Scientist: How does a small helical binder grip a site that mixes glycine-rich loops, hydrophobic side chains and scattered charges? The target is an NAD(P)-binding domain-containing protein from Streptomyces, and the minibinder has 66 residues.

Target: MRVVVLGVTTGLGGRLASSLLAGGDTPVGLVLRDSDAARMRAARIEPFVLDTDGSDLDVQLKRAFRGADAVVLAAGTGTGPGSLGAAVSSPAAQLCAAVEDCGVRRFVMVSAHLPGARDRAALGDQLDAYLVEKRAAEQVVREQDLDWCVLRPGMLTDDPPLGTVRARPDGVPTVGDELSRGDCAEAIRTVLTQGITGVWHATTGATPIEHAFRA

Starting binder: LERLRARMKEIAKEMGLNGDEEEQMLLIFDDVVKAVPGFDEDDPELSRIVTDTTITQTRLFQAYSN

Co-folded model of the target and the binder:
């Protein structure tokens, strides 16, 4: 599979790209800076540099998505530093429009499994705003005529990967509030290869990842 | 606030944050300072509270965002 990854410079996005390479797939890392592209090439990841200042973003996104089997939004649509949303308005809508125009149907968005309302008050204004934007982006994705999946991992950790997860469709009670970045990356790859759709919560658990995404 | 802000940059490097992540931490720092009426960076208790809160919120941001 040729898979375009947004947020490839993050800890999760980089692990996903490495997992795709190891599986014989072709990750394409969307980046906003030439220095990031140089890092991607050094890691044997094909870069595509978006020029958000100087040309039609829709045209560039269509070029990036040409021939792709899937697009993964691993991170980077918020309004924070280095994010696409800092440079353009409505990044989820622009991505989805370009995906549809290219005839790509497979779209995976990484969101977040949120704590209860009491715990959200302790997050701070920046993270609260980020999570609100994440939920708004989910709604844009879910409204598209695409084979979309919204994956909501628990808090990402640097714990060693286990090769296991607890995955539940939205609306099914789940437990746990964490997931290692390595297991999350493998969960995303499994969602891609098995054609999983809908909204899923993923936390540390005991089910082999290849078997965990069963309705 | 220049002295404490410079310390936040040092802490970001100790945490292994890249440039974008450091900038995000500084946005968090600015919000945390605004939430403390009458903040004085020369008060060691207030400076510690703002520093600890900024670090905690930065780690949560990282855990939910990347």
């Amino acid at each position: 599979m040729r898979v375009v990854v947004l947020g490839v410079t993050t800890g999760l996005g980089g692990r996903l790209a490495s997992s795709l390479l190891a599986g014989g797939d072709t990750p394409v890392g969307l980046v906003l800076r030439d220095s990031d592209a140089a890092r991607m090439r050094a890691a044997r990841i094909e870069p595509f540099v978006l020029d958000t200042d100087g040309s039609d973003l829709d045209v560039q996104l269509k070029r990036a998505f040409r021939g792709a089997d899937a697009v993964v939004l691993a991170a980077g649509t918020g309004t924070g530093p280095g994010s696409l949303g800092a440079a353009v308005s409505s990044p989820a809508a622009q991505l989805c429009a370009a995906v549809e125009d290219c005839g790509v149907r497979r779209f995976v968005m990484v969101s977040a499994h949120l704590p209860g309302a009491r715990d959200r008050a302790a997050l701070g204004d920046q993270l609260d705003a980020y999570l609100v934007e994440k939920r708004a982006a989910e709604q844009v994705v879910r409204e598209q005529d695409l084979d979309w999946c919204v994956l909501r991992p628990g808090m990402l950790t640097d714990d060693p990967p286990l090769g296991t997860v607890r995955a539940r469709p939205d609306g099914v009670p789940t437990v746990g509030d964490e997931l290692s970045r390595g297991d999350c990356a493998e969960a995303i790859r499994t969602v891609l290869t098995q054609g999983i759709t809908g909204v899923w919560h993923a936390t540390t658990g005991a089910t082999p990842i290849e078997h965990a995404f069963r309705a | 606030l220049e002295r404490l802000r410079a310390r936040m940059k040092e802490i970001a490097k100790e945490m292994g944050l890249n440039g974008d992540e450091e900038e995000q931490m500084l946005l968090i720092f600015d919000d945390v300072v605004k939430a403390v009426p009458g903040f004085d960076e020369d008060d060691p208790e207030l400076s510690r509270i703002v520093t600890d809160t900024t670090i905690t919120q930065t780690r949560l941001f990282q855990a939910y965002s990347n």

Colleague: The structures and shifts in binding here are all computed, not measured. Initially, the binder's second helix meets target R33, P81 and Q126, while its third helix and tail reach target L127, Y130, M155 and nearby backbone. Each round alters the template, meaning the best design so far.

Scientist: What does E23->L + L27->T do in the second helix?

Colleague: It makes a poorer predicted binder. Both original side chains rest against target P81, and the variant cannot be placed reliably, so its contacts are unknown. Threonine may cover the proline ring less well than leucine, but the changes are not tested separately.

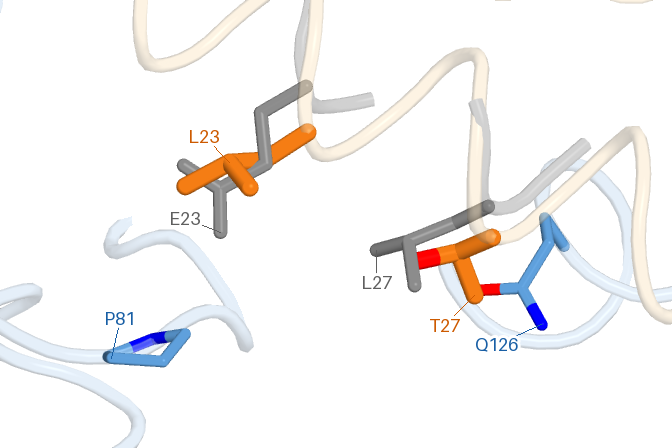
E23->L + L27->T near target P81 and Q126, with old side chains gray, new ones orange and target residues blue. Only one of the repeated predictions is pictured each time, with dashes for its possible hydrogen bonds; only those that persist from model to model count as bonds in the text.

Scientist: And D20->A + Q24->H + D31->I, along the same helix?

Colleague: Predicted affinity decreases sharply. In the template, binder D20 forms a salt bridge with target R33, while binder Q24 and D31 hydrogen-bond to target Q126. No dependable pose emerges, perhaps because alanine and isoleucine side chains cannot supply those polar interactions.

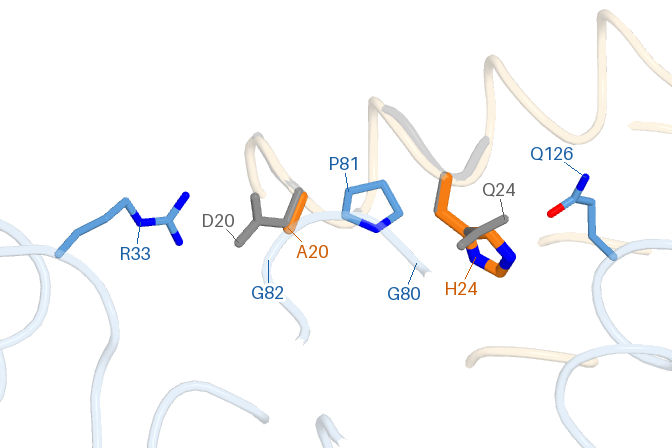
D20->A + Q24->H, overlaid on the template's pose, near target R33, P81 and Q126.

Scientist: What about E23->S + S65->K?

Colleague: That is a large predicted loss. Binder E23 lies against target P81, and binder S65, ending the third helix, against target Y130. The variant's placement is uncertain. A long, charged lysine may fit badly where serine sits, though the change at 23 could also contribute.

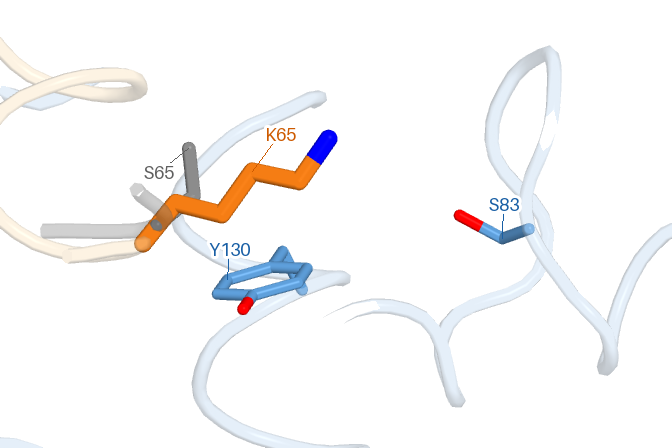
S65->K, overlaid on the template's pose, beside target S83 and Y130.

Scientist: How does D20->L + L27->F + F61->L fare?

Colleague: It is a much poorer predicted binder, with no trustworthy pose. Leucine at 20 cannot pair with target R33, and phenylalanine at 27 adds bulk beside target P81. The binder also gives up the F61 ring that meets target Q126, L127 and Y130. Any of these could matter.

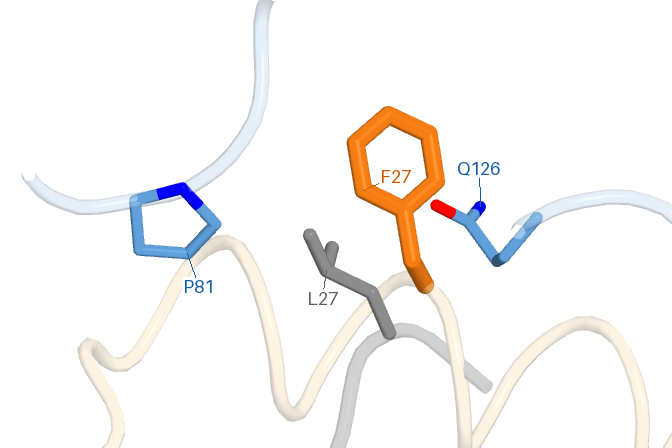
L27->F, overlaid on the template's pose, near target P81 and Q126.

Scientist: What comes of A35->K + D40->S + R59->K?

Colleague: Predicted affinity increases, and this becomes the template. None of the original residues touches the target consistently. The new K35, on the second helix, forms a salt bridge with target D125, while binder S40 and K59 still lack steady contacts. Binder N66 also gains a hydrogen bond to the backbone of target G11. The lysine plausibly helps, especially since target D125 otherwise faces the like charge of binder D31, but its effect is not isolated.

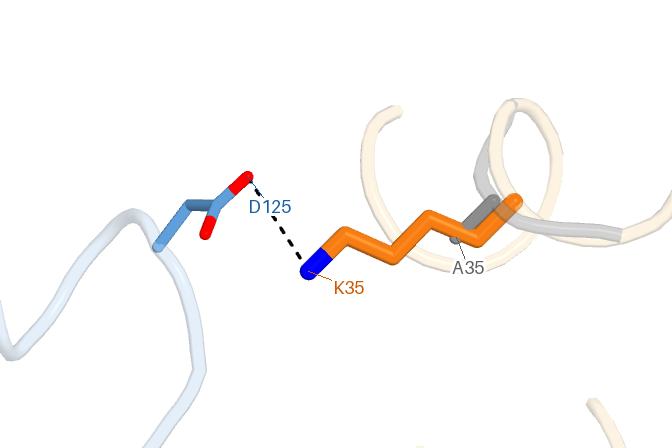
A35->K beside target D125.

Scientist: And D20->I + E23->W + I28->T + F61->I?

Colleague: A steep predicted loss follows. These changes remove the binder's charged partner for target R33, put a bulky ring at a position facing target P81, and reshape the packing of binder I28 and F61 against target Q126. Without a reliable pose, the cause stays unresolved.

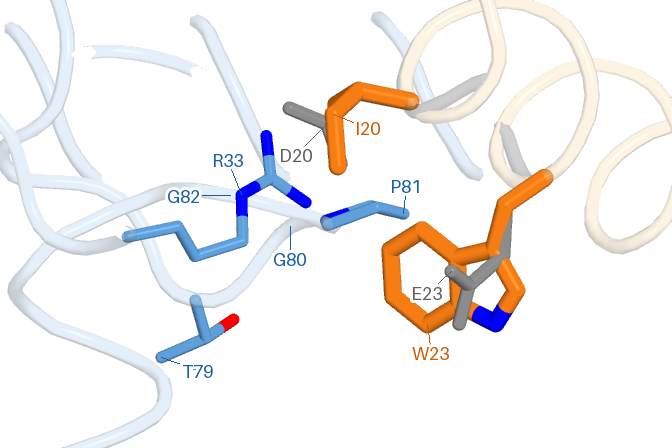
D20->I + E23->W, overlaid on the template's pose, near target R33 and T79 through G82.

Scientist: What happens with K35->R + L60->V + Y64->H + N66->R?

Colleague: Predicted affinity decreases greatly, and the binding geometry is unclear. In the template, binder K35 pairs with target D125, binder L60 meets target L123, and binder N66 bonds to backbone at target G11 and L12. Binder Y64 nestles among target P115, L127, L131 and M155. Histidine, being smaller and more polar, may suit that hydrophobic patch poorly.

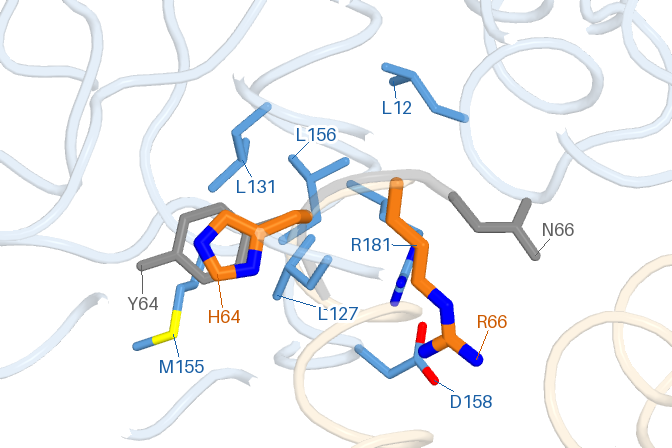
Y64->H + N66->R, overlaid on the template's pose, near target L12, L127, L131, M155 and R181.

Scientist: How about G19->A + E23->A + L46->Q + N66->Q?

Colleague: This is a better predicted binder, and all four changes carry forward. Binder A23 still touches target P81. Binder Q66 keeps the backbone bonds to target G11 and L12, but lacks asparagine's additional bond to G11 and the bond to target R181. Binder positions 19 and 46 have no lasting contact before or after. The contacts do not explain the gain, although alanine may steady the second helix, particularly in place of glycine.

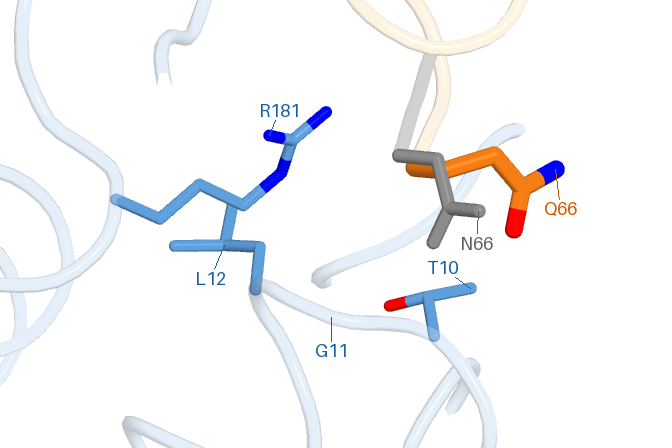
N66->Q near target T10, G11, L12 and R181.

Scientist: What does L60->E + Y64->F do in the third helix?

Colleague: It brings a large predicted loss. Binder F64 keeps tyrosine's hydrophobic neighbors and adds target L123. Binder E60, like the leucine before it, only grazes target L123 and L127. Farther away, binder D20 and A23 lose their packing against the target's P81 loop. Placing a charge beside leucines may be costly, as may removing the tyrosine hydroxyl.

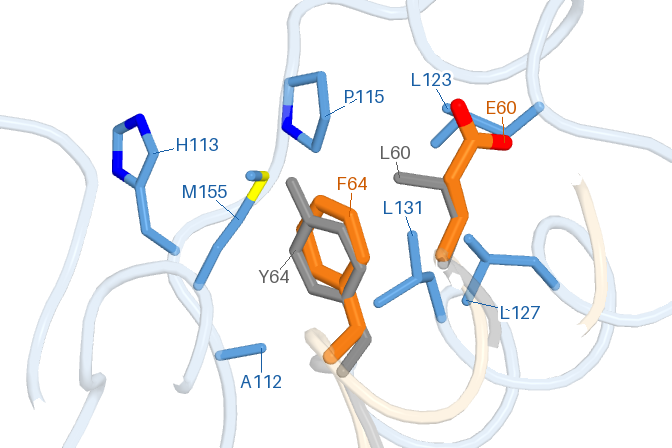
L60->E + Y64->F among target P115, L123, L127, L131 and M155.

Scientist: And L27->S + S65->I?

Colleague: The result is a far poorer predicted binder. Binder position 27 trades packing against target P81 for a hydrogen bond to target Q126, while binder I65 stays against target Y130. Binder D20 and A23 lose packing against target G82 and P81, and binder Q66 loses its backbone bond to target G11. The new hydrogen bond apparently cannot repay those losses.

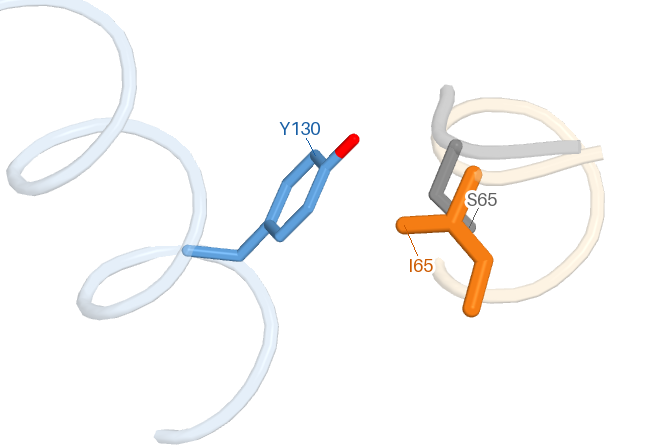
S65->I beside target Y130.

Scientist: What about I28->M + F61->L + S65->A + Q66->Y?

Colleague: Predicted affinity decreases markedly. In the template, binder I28, F61 and S65 together cover target Q126, L127 and Y130, and binder Q66 lies against target T10. The new contacts cannot be assigned with confidence. Every variant replacing F61 so far fares badly, which suggests its ring matters, though other changes always accompany it.

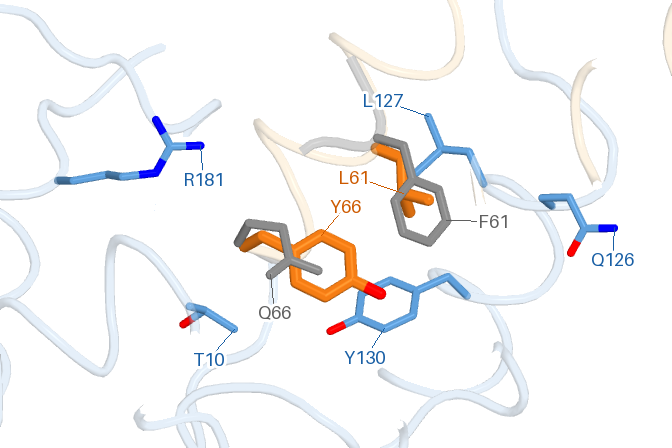
F61->L + Q66->Y near target T10, Q126, L127, Y130 and R181.

Scientist: How does D20->Y + A23->Y + Q24->L + K35->S turn out?

Colleague: The predicted loss is large. The tyrosines reach target G78, G80 and P81, but the salt bridges to target R33 and D125 disappear. Binder L24 merely brushes target Q126, where glutamine makes a hydrogen bond, and binder L27 leaves target P81. Aromatic packing seems a poor exchange for that polar network.

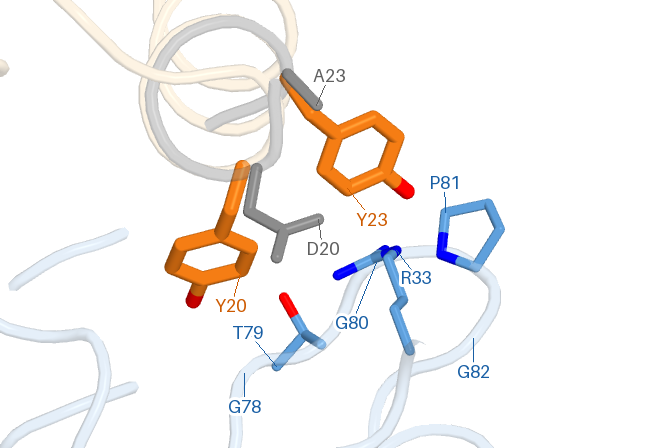
D20->Y + A23->Y near target R33 and G78 through G82.

Scientist: And A23->E + A63->S?

Colleague: Predicted affinity is essentially unchanged, so the template stays. Either residue at binder position 23 touches target P81. Binder S63 retains alanine's contact with target M155 and backbone pairing with target L156, and adds a hydrogen bond to that same backbone. The extra bond may only offset the cost of taking a hydroxyl out of water, or the two changes may cancel.

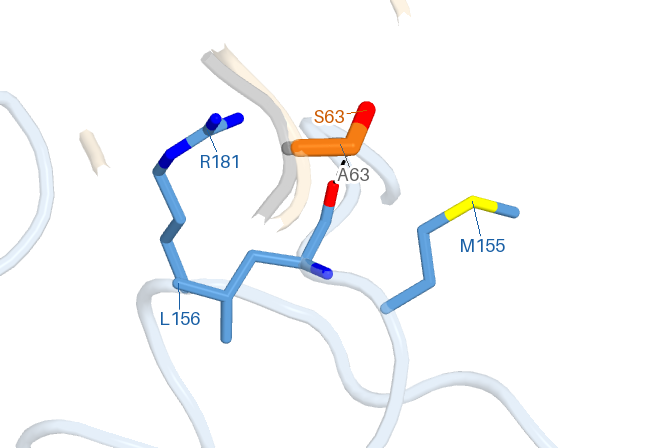
A63->S near target M155, L156 and R181.

Scientist: What does D20->W + S65->Y give?

Colleague: A much poorer predicted binder. Binder Y65 keeps contact with target Y130, adds a backbone hydrogen bond there and reaches target G76, while binder Q66 gains packing against target L12 and L156. Binder W20 meets target G80 and P81, but the salt bridge to target R33 is gone, and binder A23, Q24 and L27 all lose contact with P81. The large rings may push the second helix off that loop.

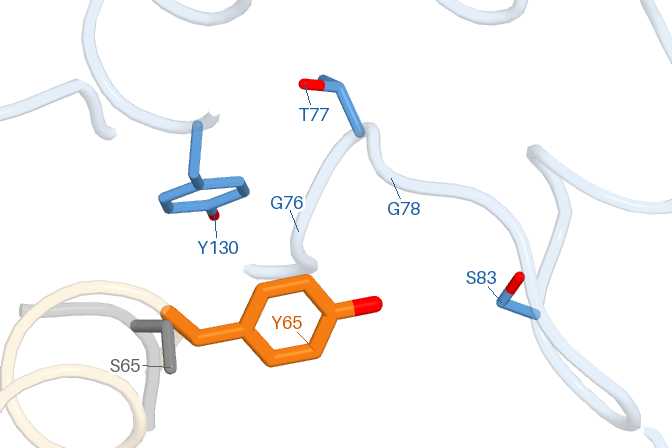
S65->Y near target G76, T77, G78, S83 and Y130.

Scientist: What happens in the round with E21->Q + T56->R?

Colleague: There is a predicted gain, and both changes are kept. Neither original residue contacts the target steadily, nor does the new Q21. Binder R56, on the third helix, now hydrogen-bonds to the backbone of target A122. Arginine's reach probably allows a bond that threonine cannot make, although both changes also reduce the binder's net negative charge, which might contribute.

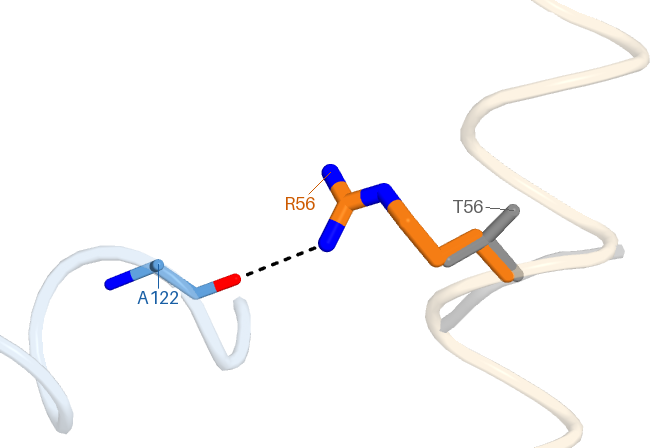
T56->R beside target A122.

Scientist: Which design comes out best overall?

Colleague: That latest template, a far better predicted binder than the start. It carries G19->A + E21->Q + E23->A + A35->K + D40->S + L46->Q + T56->R + R59->K + N66->Q.

Final binder: LERLRARMKEIAKEMGLNADQEAQMLLIFDDVVKKVPGFSEDDPEQSRIVTDTTIRQTKLFQAYSQ

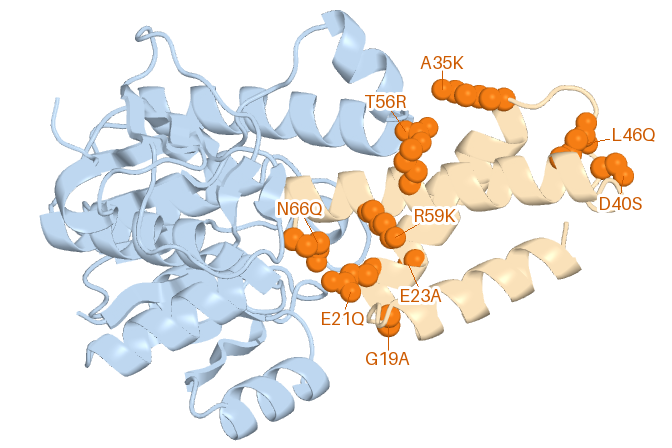
The final complex, with the target pale blue, the binder pale orange and side chains that differ from the start as orange spheres.

Scientist: So what does this target want from a binder?

Colleague: Since the changes come in groups, individual preferences are inferences. On the binder's second helix, the predictions favor aspartate at 20 for target R33, alanine or glutamate at 23 and leucine at 27 against target P81, and lysine at 35 for target D125. Around target Q126, they favor keeping hydrogen-bonding side chains at 24 and 31 and isoleucine at 28.

On the third helix and tail, they favor arginine at 56 for the backbone of target A122, with phenylalanine at 61 and tyrosine at 64 on the hydrophobic patch around target L127. Small residues suit 63 and 65, and glutamine or asparagine at 66 preserves backbone pairing with target G11 and L12.

They disfavor combinations that remove the salt bridges, crowd the target's P81 loop, enlarge binder S65, replace binder F61 or Y64, or put an acid at binder position 60, even when new contacts appear in exchange.